# Design review: a nanobody against an alphaproteobacterial SIP domain-containing protein

The starting design was a 113-residue nanobody (VHH), modelled against a SIP domain-containing protein from Alphaproteobacteria.

Target sequence, possibly one domain of the full protein: MSEGDTCQFFGLRRSLDLTDLGAPIVLFGDETSFGLAAALRDSLQAGGALHLFETTDIAESRPVLDSIGLGEARLIARNADHTHLATAESELLRLGANGAQFVLTGKASSIQRVGRALKTAGVASSRIRAKAYWAPGKTGLD

Starting nanobody: QVQLQESGGGLVQPGGSLRLSCAASGTIFGLFRMGWYRQAPGKERELVASITSRDRTKYAESVEGRFTISRDNVKNTLYLQMNSLKPEDTAMYYCRDDYFGSWGQGTQVTVSS

Predicted starting complex, target first:
């Protein structure tokens, strides 16, 4: 989480329903997603799972992820102009073209951008689950 | 879809060496754990070696020290270097991508005197 952002956190996981989401799965998110990823680690990995996180500090995040069994997660450093998301979009679009299904979590604007890119490329909405955990300067995402 | 094509198998004498290659189609190579598996006639398919997206490797005990898994993300190719081959290494060898669950068609390795 960037020190420069005003942010609010939302209830975690209470409304995120993964019941009908099949394998293989990619979980996209950020540091706020690490808890969910750890909680789902075994169930996601049983059917093919990959974790892609935008993070403020890769060197800080890597040891945390290693300690919770997610050391193979793909990390992309966040930048202020959000151009890092083009890399994330490119990788997620390639995964989607090969049949991956998506859990999009973390920052609301990142989720909206990535989700739009996937839908524009033809990924059916039934293959996408999204739950925003925070947004700069905003209250409530319902 | 990811498609996998193995090559490099053949007939070799005990103590010999072979290098297997697995060419992967697509632009997503290198993001997943991949592995080499083998299956002898009448036996279950078994893991021989695996390599993760961060190049962490694991080997079956029966091949450790003799086999080396590696990959080239530019050529989208997975390798298995097999040294000091033994008759019990005779099998069909398959590469597999552990994320999409894709298998190649296999390449035969036969070790006999």
């Amino acid at each position: 989480m960037s020190e420069g952002d005003t942010c609010q956190f939302f209830g975690l996981r209470r409304s995120l329903d993964l019941t009908d989401l099949g394998a293989p799965i990619v979980l996209f998110g950020d540091e706020t997603s690490f808890g969910l990823a750890a909680a789902l680690r075994d169930s996601l990995q049983a059917g093919g799972a990959l974790h892609l996180f935008e993070t403020t500090d890769i060197a800080e995040s890597r040891p945390v992820l290693d300690s919770i069994g997610l050391g193979e997660a793909r990390l992309i450093a966040r930048n202020a102009d959000h151009t890092h998301l083009a890399t994330a979009e490119s990788e997620l679009l390639r995964l989607g073209a090969n049949g991956a299904q998506f859990v999009l979590t973390g920052k609301a604007s990142s989720i909206q951008r990535v989700g739009r890119a996937l839908k524009t490329a033809g990924v059916a909405s039934s293959r996408i689950r999204a739950k925003a955990y925070w947004a700069p300067g905003k209250t409530g995402l319902d | 879809q990811v498609q996998l094509q193995e090559s490099g198998g053949g007939l070799v004498q005990p103590g010999g060496s072979l290098r297997l290659s697995c060419a992967a189609s697509g632009t997503i190579f290198g993001l997943f754990r991949m592995g080499w598996y083998r299956q002898a006639p009448g036996k279950e398919r078994e893991l021989v070696a695996s390599i993760t997206s961060r190049d962490r490797t694991k080997y079956a005990e029966s091949v450790e020290g003799r086999f080396t898994i590696s990959r080239d993300n530019v050529k989208n190719t997975l390798y298995l270097q097999m040294n000091s081959l033994k008759p019990e290494d005779t099998a069909m060898y398959y590469c597999r991508d552990d994320y999409f669950g894709s298998w190649g068609q296999g390449t035969q390795v036969t070790v006999s005197s």

All structures and binding outcomes here were computed, and none was measured. Residues are numbered sequentially along each chain, without an antibody numbering scheme.

The nanobody sat on three neighbouring patches. In CDR3, Y99 and F100 lay on a largely nonpolar surface around target P24, L50 and L95. In CDR2, T52, S53, R54 and R56 converged on target E72, and R54 also formed a salt bridge with target D66. CDR1 and the binder's N-terminus rested against the target helix carrying R94 and N98. Each mutant was made from the best design so far, the current lead, and compared with it.

## T52→I

Binder T52, in CDR2, lay against target E72 and hydrogen-bonded to it. The swap to isoleucine kept a branched side chain but removed the hydroxyl.

The mutant came out far behind in the prediction, and the model could not place it reliably on the target. A likely reason was that a carboxylate had lost a hydrogen-bond donor and gained a greasy neighbour.

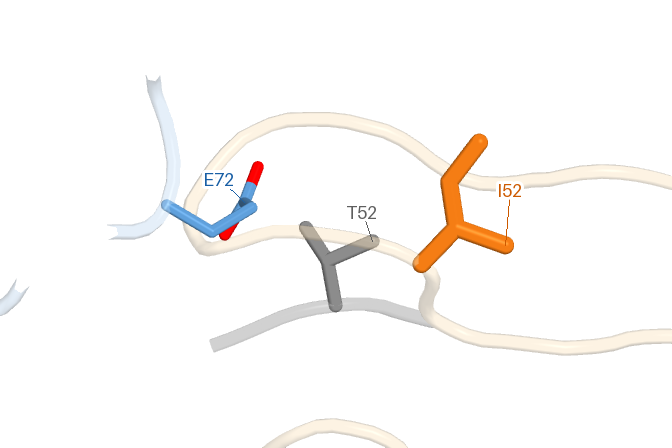
T52→I beside target E72, laid onto the earlier pose, with the old side chain gray, the new one orange and target residues blue. These views use one predicted model apiece and draw its polar contacts as dashes; the discussion ignores those that don't recur across predictions.

## F32→W + R56→F

In CDR1, binder F32 only grazed target L50, while R56 in CDR2 formed a salt bridge with target E72. This mutant enlarged the first and made the second a neutral aromatic.

The pair was predicted to be severely damaging, and no dependable pose emerged. Losing the charge pair was a plausible cause, as was crowding by tryptophan, but the two effects could not be separated.

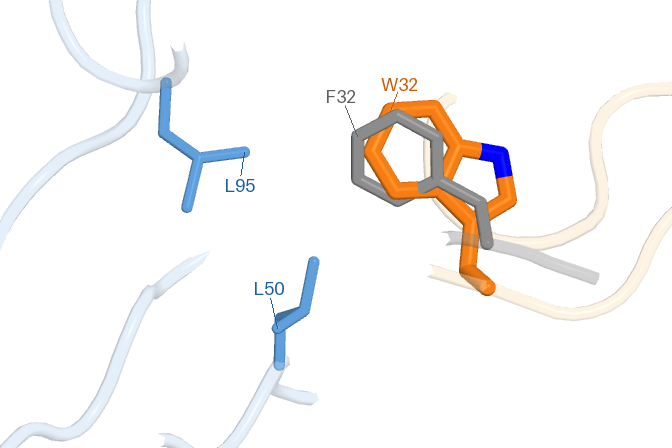
F32→W, shown with target L50 and L95.

## F100→W

Binder F100, in CDR3, nestled among target P24, L95, N98 and A100. Tryptophan put a larger ring system in its place.

By the model, this mutant was far less likely to bind, and its placement was uncertain. The space that accommodated a phenyl ring may have been too tight for an indole.

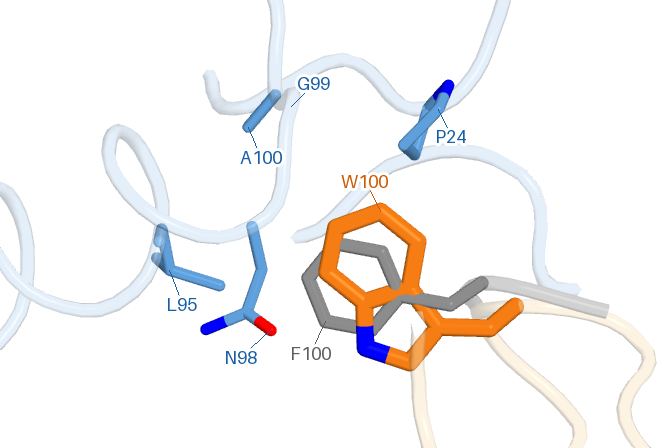
F100→W among target P24, L95, N98, G99 and A100.

## T27→I

In CDR1, binder T27 hydrogen-bonded to target R94 through its own backbone. Isoleucine made the side chain nonpolar.

The swap was predicted to be tolerated, and the starting design remained the current lead. I27 merely brushed target R94 and N98. Binder G26 gained a backbone hydrogen bond to target N98 and binder I28 reached target E91, while binder Y99 lost touch with target A100. These gains and losses may have cancelled.

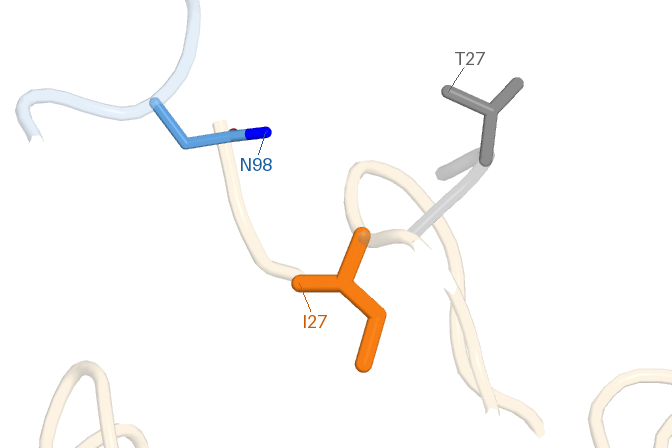
T27→I near target N98, with the old binder laid onto the new pose.

## L31→A

Binder L31, also in CDR1, made only glancing contact with target L50 and L95. Alanine cut it back to a methyl group.

The prediction put this mutant far behind, with no trustworthy pose. Such light contacts did not explain so large a loss. The leucine may have supported the loop's shape or sheltered the edge of the nonpolar patch.

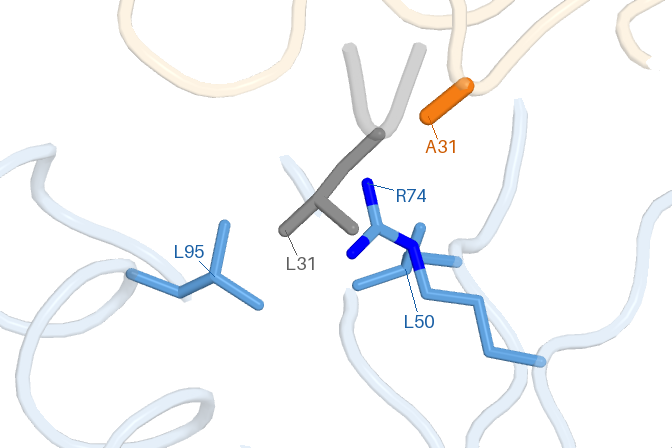
L31→A, shown with target L50, R74 and L95.

## I28→T + D98→E

Binder I28 in CDR1 leaned on target R94 and N98, and binder D98 in CDR3 just reached target G47. One became smaller and polar, and the other became a longer acid.

The mutant came out about level in the prediction and was not carried forward. T28 lay against target R94 and L95, while E98 still only skimmed target G47. Threonine probably preserved enough of isoleucine's shape, and the acid remained peripheral.

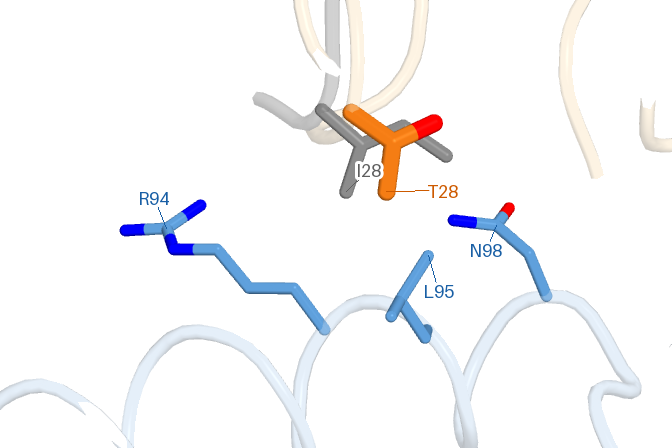
I28→T beside target R94, L95 and N98.

## F100→R

This swap replaced the ring of binder F100, seated against target P24, L95, N98 and A100, with a long, positively charged side chain.

Binding became much less likely by the model, which found no convincing arrangement for the complex. Burying a charge on this mostly nonpolar patch would probably have cost hydration with little in return.

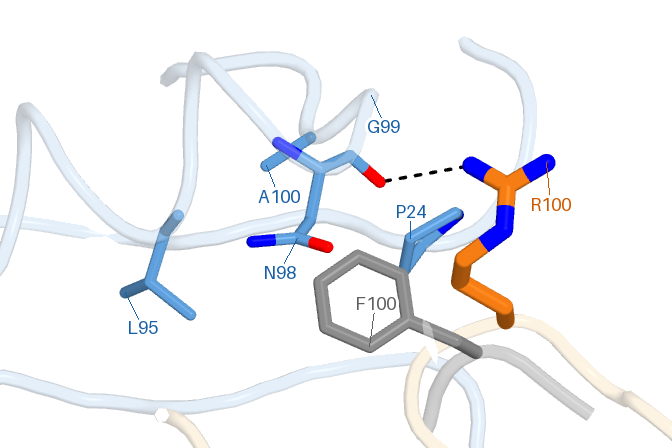
F100→R among target P24, L95, N98, G99 and A100.

## Y99→F

Binder Y99, in CDR3, contacted target P24, I25, G48, A49, L50, L95 and A100, and hydrogen-bonded to the backbone of target I25 and V26. Phenylalanine removed only its hydroxyl.

The swap was predicted to be advantageous, and the mutant became the current lead. F99 kept all the same neighbours and also lay against target V26. The hydrogen bonds had apparently been worth less than they looked, perhaps because they did not repay the cost of taking the hydroxyl out of water.

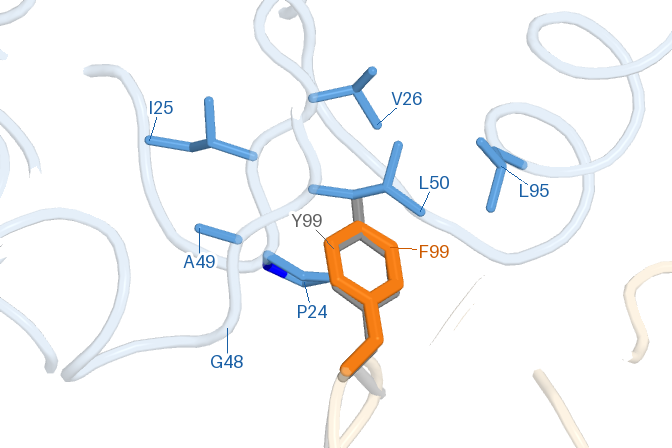
Y99→F, shown with target P24, I25, V26, G48, A49, L50 and L95.

## F32→L + D55→G

In the current lead, now carrying F99, binder F32 in CDR1 lightly touched target L50, and binder D55 in CDR2 had no lasting target contact. Both were replaced with smaller residues.

This mutant came out ahead in the prediction, so both swaps were kept. L32 still only grazed target L50, G55 found no consistent partner, and binder F99 lost contact with target L95 and A100. The contacts did not account for the gain. Glycine might have eased the CDR2 turn or removed an unhelpful negative charge from a loop facing target acids, but leucine could equally have been responsible.

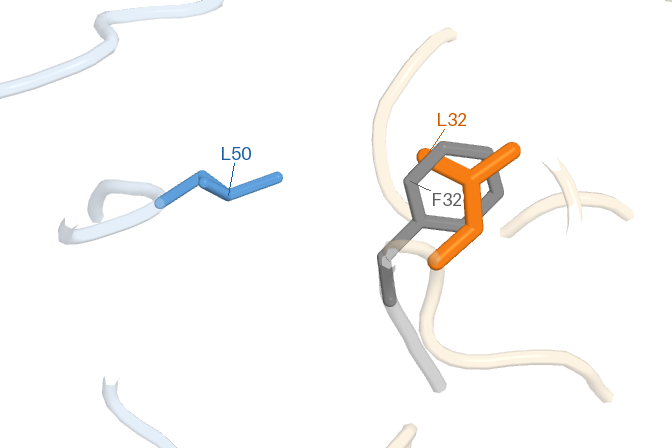
F32→L beside target L50.

## R54→Y + F100→H

Binder R54, in CDR2, lay against target E72 and the similarly charged R62. It hydrogen-bonded to the backbone of target G71 and, through its own backbone, to E72. Binder F100 still sat among target P24, L95, N98 and A100. Both positions received polar aromatic residues.

The combination was predicted to be highly damaging and gave no reliable pose. Any relief of the arginine-arginine repulsion was apparently outweighed. Histidine may have been too polar for its site, or tyrosine may have disrupted the CDR2 network, but neither was tested alone.

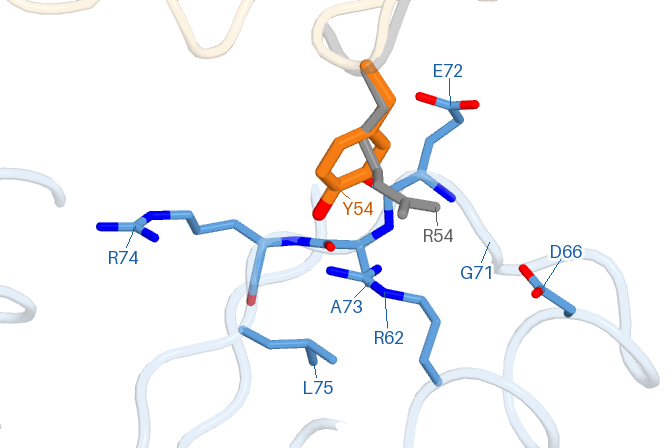
R54→Y laid onto the earlier pose, with target residues including R62, D66, G71 and E72.

## L31→F + F100→Y

In the current lead, binder L31 rested on target R74, E91 and L95, and binder F100 on target P24, L95, N98 and A100. The swaps introduced a ring at the first position and a hydroxyl at the second.

By the model, the mutant was less likely to bind, and it was dropped. F31 no longer reached target R74. Y100 hydrogen-bonded to the backbone of target L95 but gave up packing against L95 and A100. Binder V2 lost a hydrogen bond to target N98 and binder T27 lost its hold on target R94, although binder F99 picked up target G48 and A100. Extra bulk from either swap may have nudged the binder away from the helix.

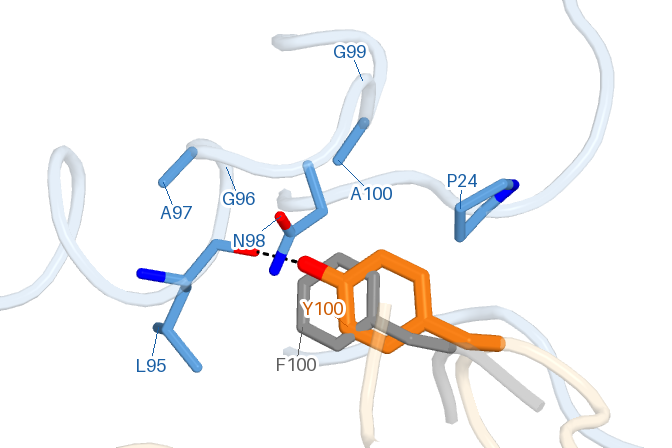
F100→Y, shown with target residues including P24, L95, N98 and A100.

## T27→L

At this stage, binder T27 lay against target R94 and hydrogen-bonded to it through its side chain. Leucine offered a longer side chain with no hydroxyl.

The prediction placed this mutant ahead, and it became the current lead. L27 bonded to target R94 through its backbone, binder G26 gained a backbone hydrogen bond to target N98, and binder I28 met target E91. Binder Q1, V2 and I28 all let go of target N98.

The benefit may have come from CDR1 resettling along the helix. However, isoleucine had produced similar new contacts in the starting design without an advantage. Leucine's bond to target R94, its different branching or the intervening swaps could have made the difference.

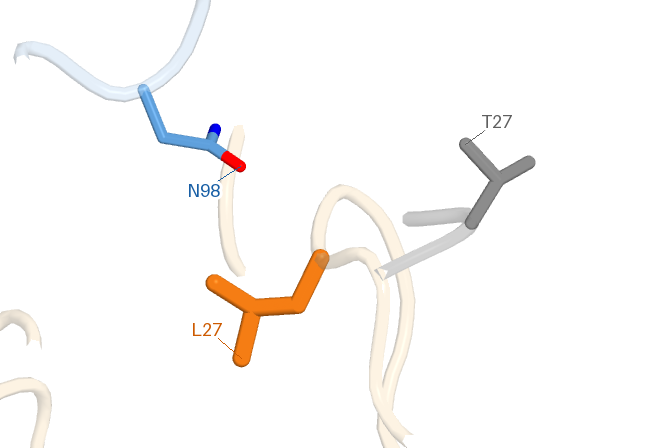
T27→L near target N98, with the old binder laid onto the new pose.

## I28→V

Binder I28 now sat against target E91, R94 and L95. Valine shortened it by one carbon.

The model rated the swap as tolerated, leaving the current lead unchanged. V28 kept target R94 and L95 but no longer reached E91. Together with the earlier threonine, this suggested that a small branched side chain was enough here.

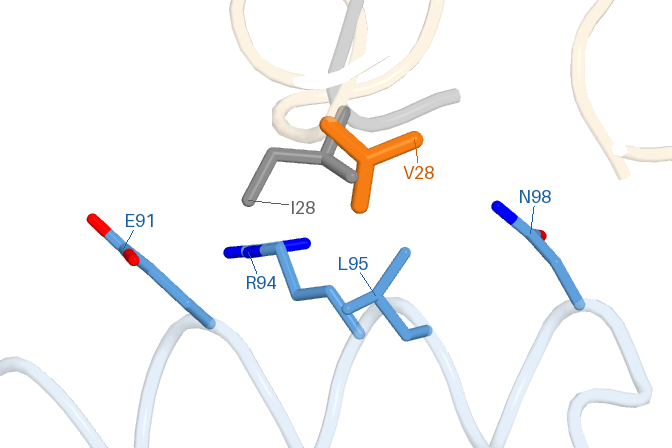
I28→V beside target E91, R94, L95 and N98.

## T52→Y

Binder T52 still touched and hydrogen-bonded to target E72. Tyrosine retained a hydroxyl but held it much farther from the backbone.

The mutant fell behind in the prediction and was not kept. Y52 contacted target E72 without hydrogen-bonding to it. Binder S53 gained backbone-mediated bonds with E72, but binder R56 lost a salt bridge with target D66, and binder I28 lost target L95. As with isoleucine, the likely problem was the loss of a compact donor beside the acid.

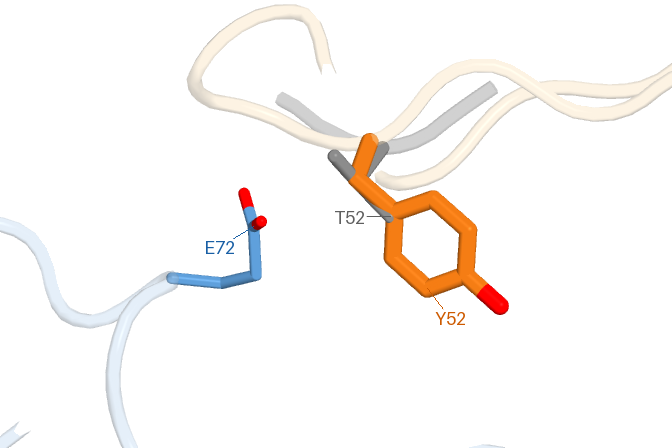
T52→Y beside target E72.

## L27→T + R33→N

In CDR1, binder L27 made a backbone hydrogen bond to target R94, and binder R33 lightly brushed target A46 and G47. This mutant restored the original threonine and replaced the arginine with a short, neutral amide.

The pair was predicted to be damaging, so the current lead stood. T27 kept the backbone bond, and N33 had no stable target contact. Binder Q1 and I28 returned to target N98, while binder G26 lost N98 and I28 left target E91. Binder L31 traded target R74 for L95. This partial reversal of the CDR1 rearrangement fitted a preference for leucine at position 27, though the loss of R33 may also have mattered.

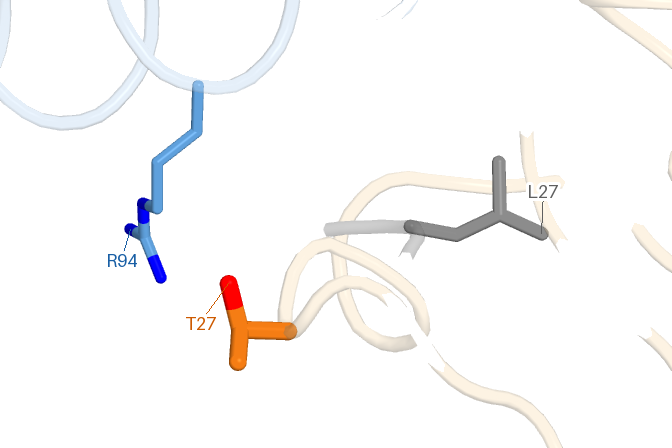
L27→T near target R94, with the old binder laid onto the new pose.

## The final design: T27→L + F32→L + D55→G + Y99→F

The best design carried these four swaps. It came out far ahead of the start in the prediction, with a confidently modelled interface.

Final nanobody: QVQLQESGGGLVQPGGSLRLSCAASGLIFGLLRMGWYRQAPGKERELVASITSRGRTKYAESVEGRFTISRDNVKNTLYLQMNSLKPEDTAMYYCRDDFFGSWGQGTQVTVSS

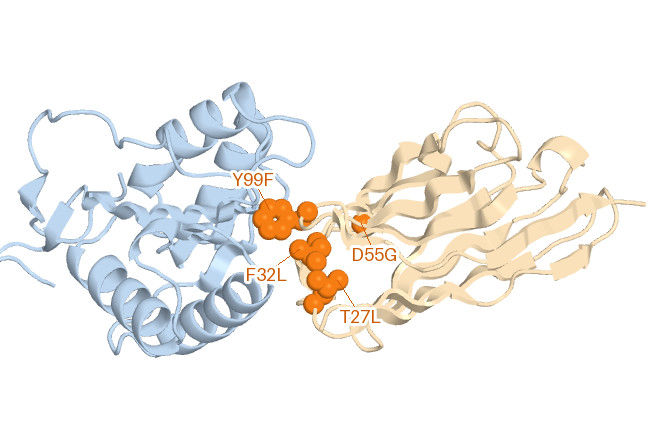
The whole final complex, with the target pale blue, the binder pale orange and the side chains that differ from the start as orange spheres.

## What this target wants from a binder

In CDR3, the predictions favored plain phenyl rings, with binder F99 on target P24, I25, V26, A49 and L50, and binder F100 on target P24, L95, N98 and A100. Tryptophan and arginine at position 100 were each strongly disfavored. Histidine and tyrosine there appeared only in double mutants, both of which fell behind.

In CDR2, they favored keeping the polar network around target E72 and D66, with short hydroxyl side chains at binder 52 and 53 and arginines at 54 and 56. The evidence was firmest for T52, since the arginines were changed only alongside other swaps and S53 was never varied.

In CDR1, they favored leucine at binder 27 and 31 and accepted a smaller branched residue at 28. Binder L32 was favored together with G55 in CDR2, with their separate contributions unknown.

Overall, the predictions argued against adding bulk or charge at binder 100, replacing the compact donor at 52, or trimming L31 because its contacts look slight. On the target's nonpolar patch, they preferred a well-fitting hydrophobic ring to one that offered extra hydrogen bonds.